A minibinder against a bacterial NUDIX domain protein

The target was a bacterial NUDIX domain-containing protein, from a family best known for hydrolysing nucleoside diphosphate derivatives. Its binding site spanned strands, loops and helices and presented both charged and nonpolar side chains.

Target sequence: MAAEQTSEKIYIVDAENRPVAVMDAEQVHRQRLWHRGVLLILLDRSGRLVLRRLGKNHPLHPSRWDLTGSGHVLWHEASEEAAWRYLPMAARTAGPALFHRCTMHEGVGTGLEIVDVFHAHIPDPVAGTLARDTDYLLVDQDELHALATSYADQLTPALLDVWRNSPDTLSS

Starting 78-residue minibinder: SLEELMAETARTIATLKEVRKKDPDAAKELLAQAKDAAKKLQAMADGIDLDNYDEKFDMNEKEILPIKVKIVVWESKQ

This is the structural model for those sequences.
Amino acid sequence: MAAEQTSEKIYIVDAENRPVAVMDAEQVHRQRLWHRGVLLILLDRSGRLVLRRLGKNHPLHPSRWDLTGSGHVLWHEASEEAAWRYLPMAARTAGPALFHRCTMHEGVGTGLEIVDVFHAHIPDPVAGTLARDTDYLLVDQDELHALATSYADQLTPALLDVWRNSPDTLSS
Amino acid sequence: SLEELMAETARTIATLKEVRKKDPDAAKELLAQAKDAAKKLQAMADGIDLDNYDEKFDMNEKEILPIKVKIVVWESKQ
Repeated sequence: MAAEQTSEKIYIVDAENRPVAVMDAEQVHRQRLWHRGVLLILLDRSGRLVLRRLGKNHPLHPSRWDLTGSGHVLWHEASEEAAWRYLPMAARTAGPALFHRCTMHEGVGTGLEIVDVFHAHIPDPVAGTLARDTDYLLVDQDELHALATSYADQLTPALLDVWRNSPDTLSS
Repeated sequence: SLEELMAETARTIATLKEVRKKDPDAAKELLAQAKDAAKKLQAMADGIDLDNYDEKFDMNEKEILPIKVKIVVWESKQ
């Protein structure tokens, strides 16, 4: 059962996003090797973006607002499967379709990731549930701009990087 | 009370949307009221005991920040 106790095993990839090895994520970061990531962008019917608050004990960016989900693609899974793992429970039970929006090759915030970006559109009942949840915030594009320009210290570097460099990925 | 202040602030921001086109002077006054309410909310959050850190944190990040963001948006539309 040692493999089940290992945190994350991920693919190391080459410049063409082809897998070349499997390694623990900690070692991948220590050796500064290219790997796969995923971003999940949740949008409601009005085009509001769903943000998720990181916990106060988050090791890198405690308490900052982030995209709904970001993380590694595990070995043995497709990037769409990884994106599914980041759906909030309320959204997951509604079964939204995931749409591949693009692949970003220059990394997000921390670098050294080839990142598949997925969109999911949530129905109004799910948006209402998330809006009442203290760990979520729904913002329109004007509000996102205000956050990024006047309250940037409240956002994760990854969210700011996407906003600055790939803003079209944050809207429909 | 906190609930009363938050409710009043939300109504003020919602009213700004309706008033802006019809009565710019009233909209300026409503924006000033929303700014004052946000300062009062921030002062209340600042006064929450550190023993109640989660309450203080939720107040700042879920209640106050969205209000401040909406104020910035409305200022940019003036």

The binder met the site with its third helix. One end lay near target R53, K56 and W65, the middle crossed target L137, L147 and Y151, and the other end reached target D142 and E143. All structures and binding changes were predicted by computer, not measured. Each mutant was made from the best design so far, called the parent, and compared with it.

The first mutation, R20Q, replaced an arginine in binder helix 1 that had no lasting contact with the target. Predicted affinity increased greatly, and the mutant became the parent. Q20 also stayed off the target, but helix 3 changed its contacts. Binder D58 gained a backbone hydrogen bond to target R53 and a salt bridge to target K56, and binder M59 settled against target T134. Binder Y53 and D54 released target K56, and binder F57 left target R53. The benefit was presumably indirect, perhaps arising from how the helix was seated.

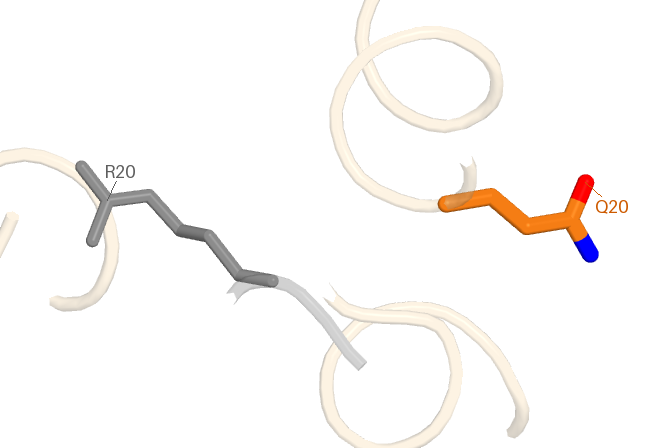
R20Q, with the old binder laid onto the new pose, the old side chain gray and the new orange; target residues, blue in other close-ups, are too distant to appear. In every panel, a dashed line is a polar contact in that particular model; only those that persist from model to model count as bonds in the text.

K68Q removed the charge from a lysine resting against target Y151. Predicted affinity decreased sharply. Glutamine kept that contact and binder K70 gained a salt bridge to target E143, but binder D58 and E61 lost their bridges to target K56 and R53, and binder K62 lost its hydrogen bond to target A131. These distant losses may have accounted for the cost.

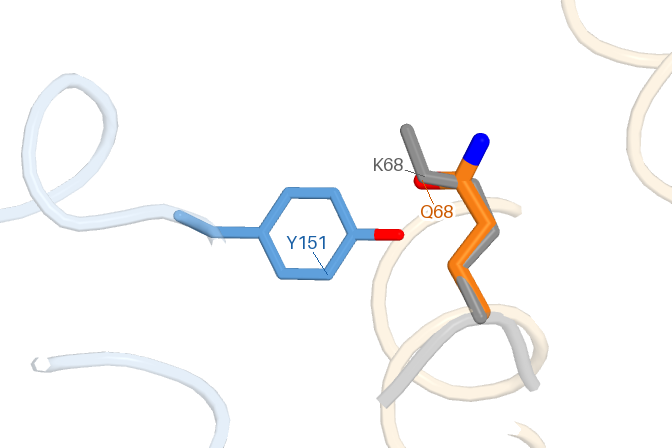
K68Q beside target Y151.

Binder K70 lay against target E143, and K70G removed its side chain. A large decrease in predicted affinity followed, and the mutant could not be placed reliably on the target. Glycine may have both sacrificed the contact and loosened the binding helix.

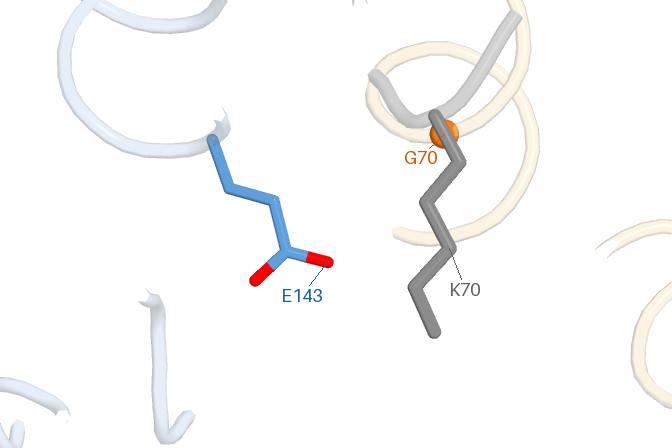
K70G beside target E143.

E55P put proline in place of a glutamate that only grazed target T134. Predicted affinity decreased. The proline brushed target K56, binder K70 gained a bridge to target E143, and binder K62 lost its hydrogen bond to target A131. Either the lost charge or proline's strain on a helix could have been responsible.

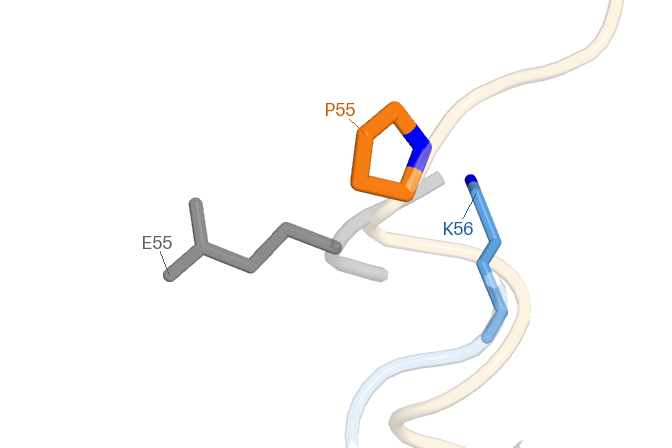
E55P near target K56, with the old binder laid onto the new pose.

K68F substituted an aromatic ring for the lysine lying on target Y151. The decrease in predicted affinity was large. No dependable bound arrangement emerged, so contacts could not explain the result.

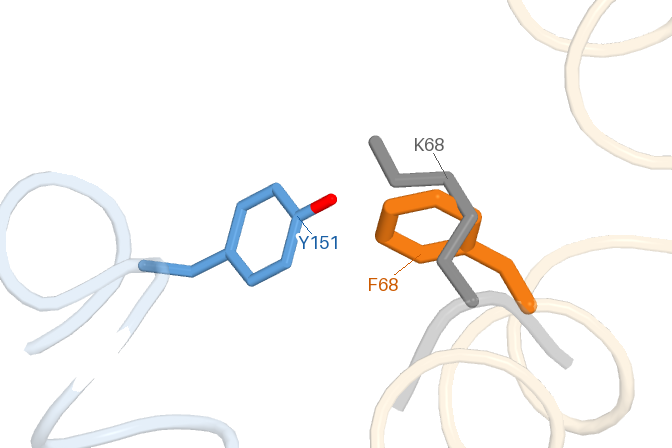
K68F beside target Y151.

P66M replaced a proline within helix 3 that touched target L137. Predicted affinity increased, and the mutation was carried forward. Methionine reached target V139 and E143 as well as L137. Binder D58 and K70 gained bridges to target R53 and E143, and binder K62 shifted from target T134 to L137, although binder E61 lost its bridge to target R53 and binder V72 left target Y151. The longer nonpolar side chain probably covered the strand surface better, while restoring a backbone amide hydrogen to the helix.

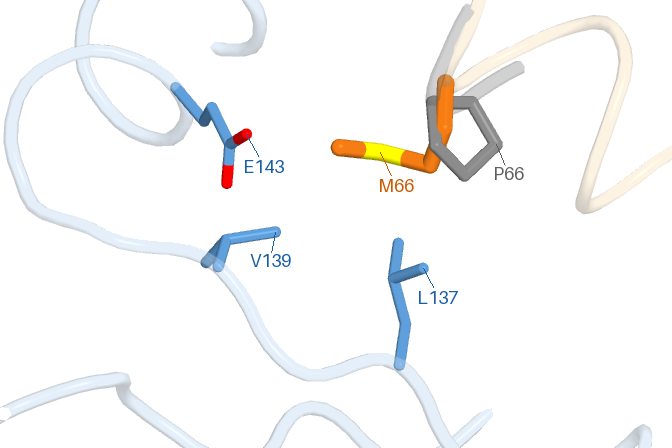
P66M with target L137, V139 and E143.

On this parent, K68Q again replaced the lysine adjoining target Y151. Predicted affinity was essentially unchanged, and the parent was retained. Glutamine held the tyrosine contact, this time without losses elsewhere. Binder M66 had apparently made the interface more tolerant of the same mutation.

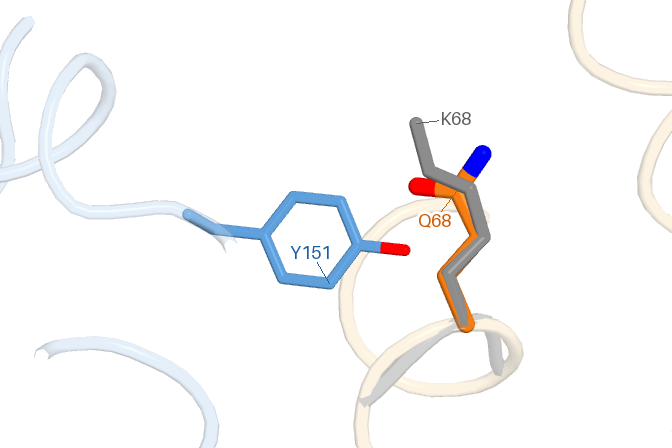
K68Q next to target Y151.

E55Q exchanged the glutamate skimming target T134 for its neutral amide. The mutant showed a decrease in predicted affinity, although glutamine made the same marginal contact. Because glutamine is similar in size and sits well in helices, the result suggested that the negative charge itself mattered.

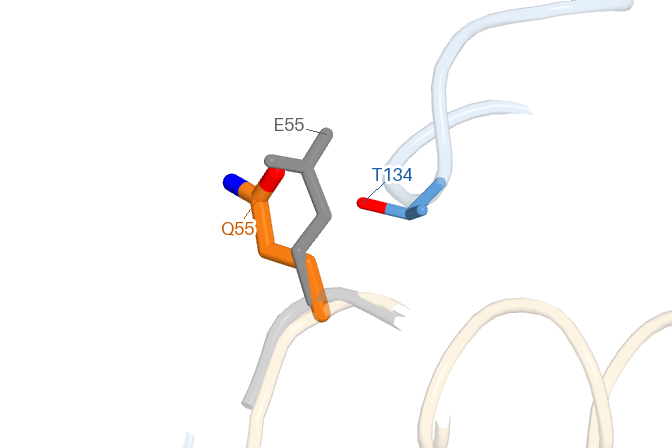
E55Q near target T134.

K62V shortened a lysine that lay against target W65 and L137 and hydrogen-bonded to the target backbone at A131, D133 and Y136. Predicted affinity hardly moved, and the mutation was not kept. Valine retained only the contact with target W65, while binder D58 met target T134 and lost its backbone hydrogen bond to target R53. The lysine's bonds may have done little more than repay the cost of taking its charge out of water.

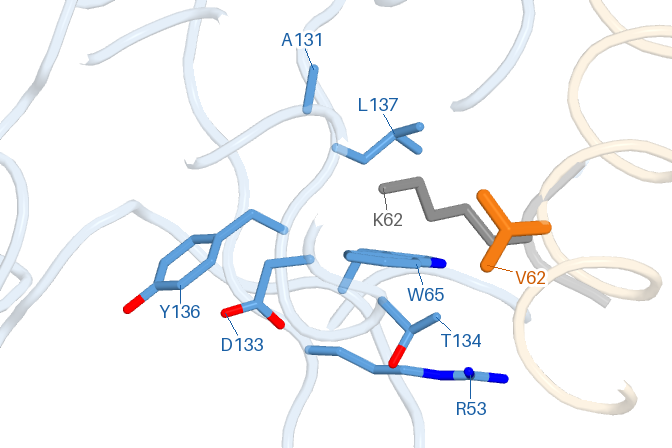
K62V among target R53, W65, A131, D133, T134, Y136 and L137.

With E55K, the glutamate at the fringe of target T134 became a positive residue. Predicted affinity decreased steeply, though lysine still grazed the same threonine. Removing the charge had now been unfavorable twice, and reversing it more so. This fitted a longer-range electrostatic effect, possibly involving target R53 and K56.

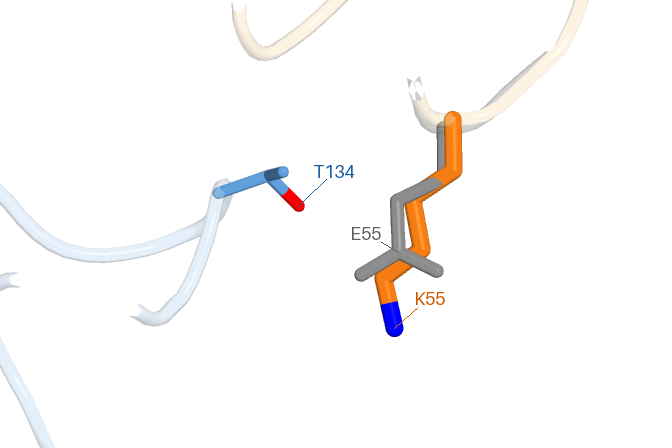
E55K near target T134.

K35E reversed a charge in binder helix 2, at a lysine with no persistent target contact. An increase in predicted affinity made this mutant the parent. E35 did not engage the target either, but binder E61 regained its bridge to target R53, and binder V72 returned to target Y151. A change in overall charge or helix packing might have helped, but the contacts did not reveal how.

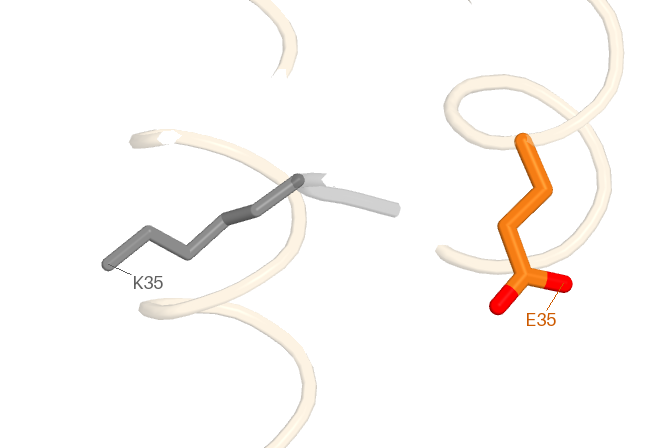
K35E, with the old binder laid onto the new pose and no target residue near enough to draw.

V69E introduced a carboxylate where valine nestled among target E143, L147 and Y151. Predicted affinity decreased greatly, and the binder's placement became uncertain. A partly buried negative charge would probably suit neither the nonpolar leucine nor the neighboring glutamate of the target.

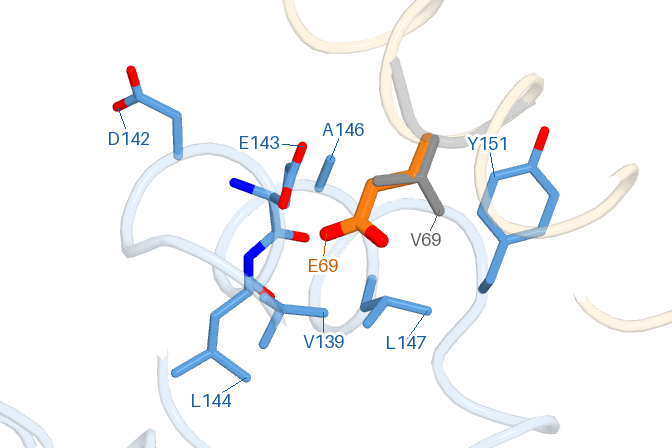
V69E laid onto the parent's pose, among target residues including E143, L147 and Y151.

K68N placed a short amide where lysine met target Y151. Predicted affinity stayed about level, and the parent stood. Asparagine still touched the tyrosine, while binder L65 lost target Q154 and binder V72 lost target Y151, apparently at little cost.

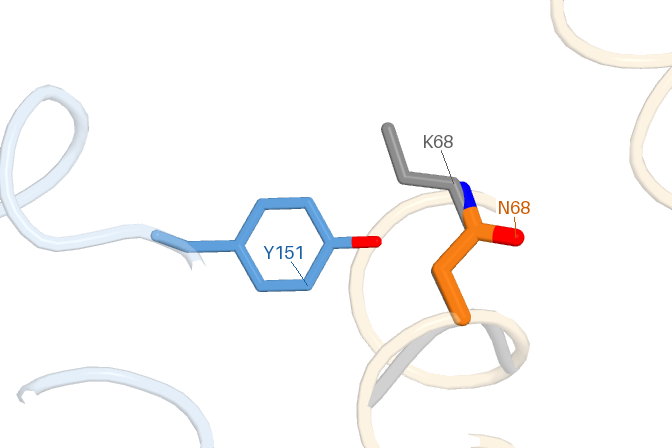
K68N beside target Y151.

K68Y exchanged the same lysine, in contact with target Y151, for tyrosine. Predicted affinity decreased. The new ring maintained that contact, but binder V72 parted from target S150 and Y151. Taken with K68F, this suggested that a bulky, rigid ring was harder to accommodate here than a polar, nonaromatic side chain.

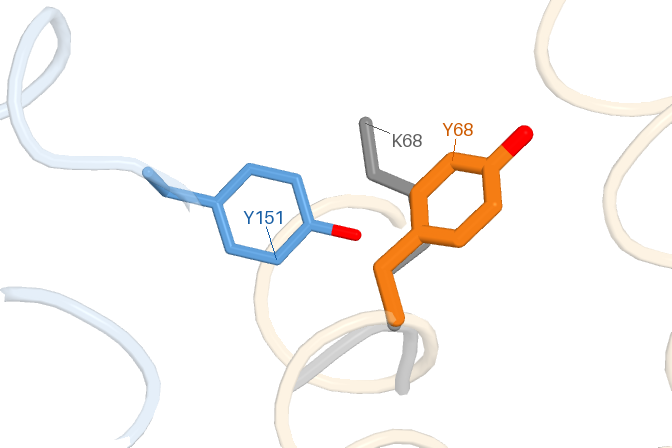
K68Y beside target Y151.

Near the binder's C terminus, K77N replaced a lysine that formed a salt bridge with target D142. There was no appreciable change in predicted affinity, and lysine was retained. Asparagine made no stable contact, so the bridge seemed to contribute little, as is common for ion pairs exposed to water.

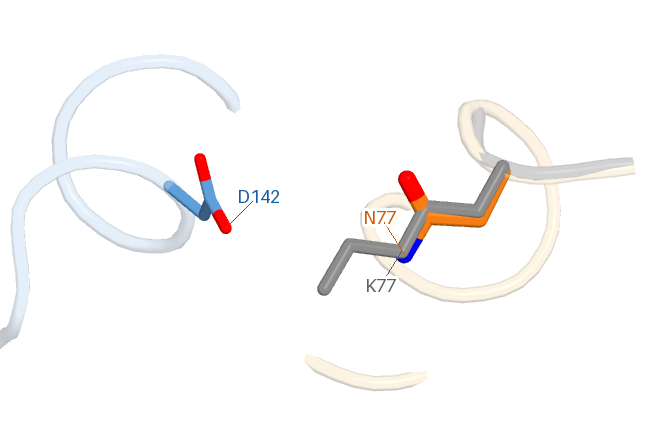
K77N near target D142.

F57L altered a helix 3 phenylalanine that had no sustained target contact in the parent. Predicted affinity remained much the same, and the mutation was set aside. Leucine likewise stayed clear of the target, consistent with a position outside the working interface.

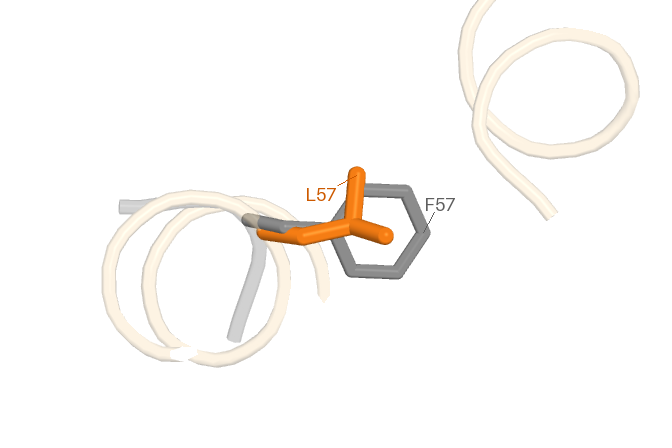
F57L, with no target residue near enough to draw.

M66P restored proline in place of the methionine spanning target L137, V139 and E143. The result was a large decrease in predicted affinity. Proline reached only target L137, binder D58 lost its bridge to target R53, and binder K62 slipped from target L137 back to T134. The reversal supported the inference that methionine both covered the nonpolar surface and helped position the neighboring turns of helix.

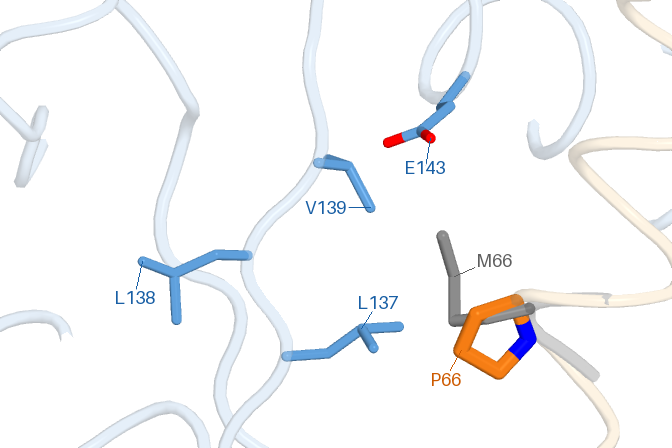
M66P with target L137, L138, V139 and E143.

The best design overall was R20Q/K35E/P66M, with a confidently modelled interface and a large increase in predicted affinity over the start.

Final sequence: SLEELMAETARTIATLKEVQKKDPDAAKELLAQAEDAAKKLQAMADGIDLDNYDEKFDMNEKEILMIKVKIVVWESKQ

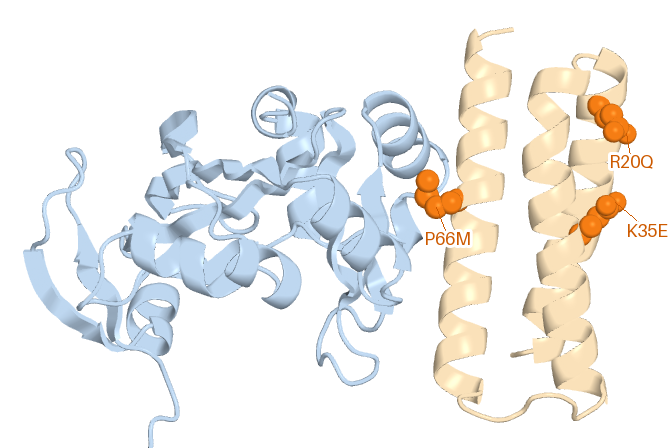
The final complex, with the target pale blue, the binder pale orange and the side chains of R20Q/K35E/P66M as orange spheres.

For this target, the predictions favored a helix with a nonpolar face formed by binder L65, M66, V69, V72 and V73, laid across target L137, V139 and the stretch from D142 to Q154. The clearest preferences were for long, flexible methionine over proline at binder position 66 and for valine over a charged residue at 69. Beside this face, binder D58 and E61 paired with the target's basic R53 and K56 patch, and a negative charge was preferred at binder position 55 despite its scant contact. Away from the interface, glutamine at 20 and glutamate at 35 were favored over the original basic residues.

The predictions disfavored proline at binder positions 55 and 66, glycine at 70 and aromatic rings at 68, where neutral amides were tolerated in parents carrying M66. Binder F57, K62 and K77 each accepted the one replacement tried, so even conspicuous hydrogen bonds and salt bridges did not always mark a side chain on which predicted affinity depended.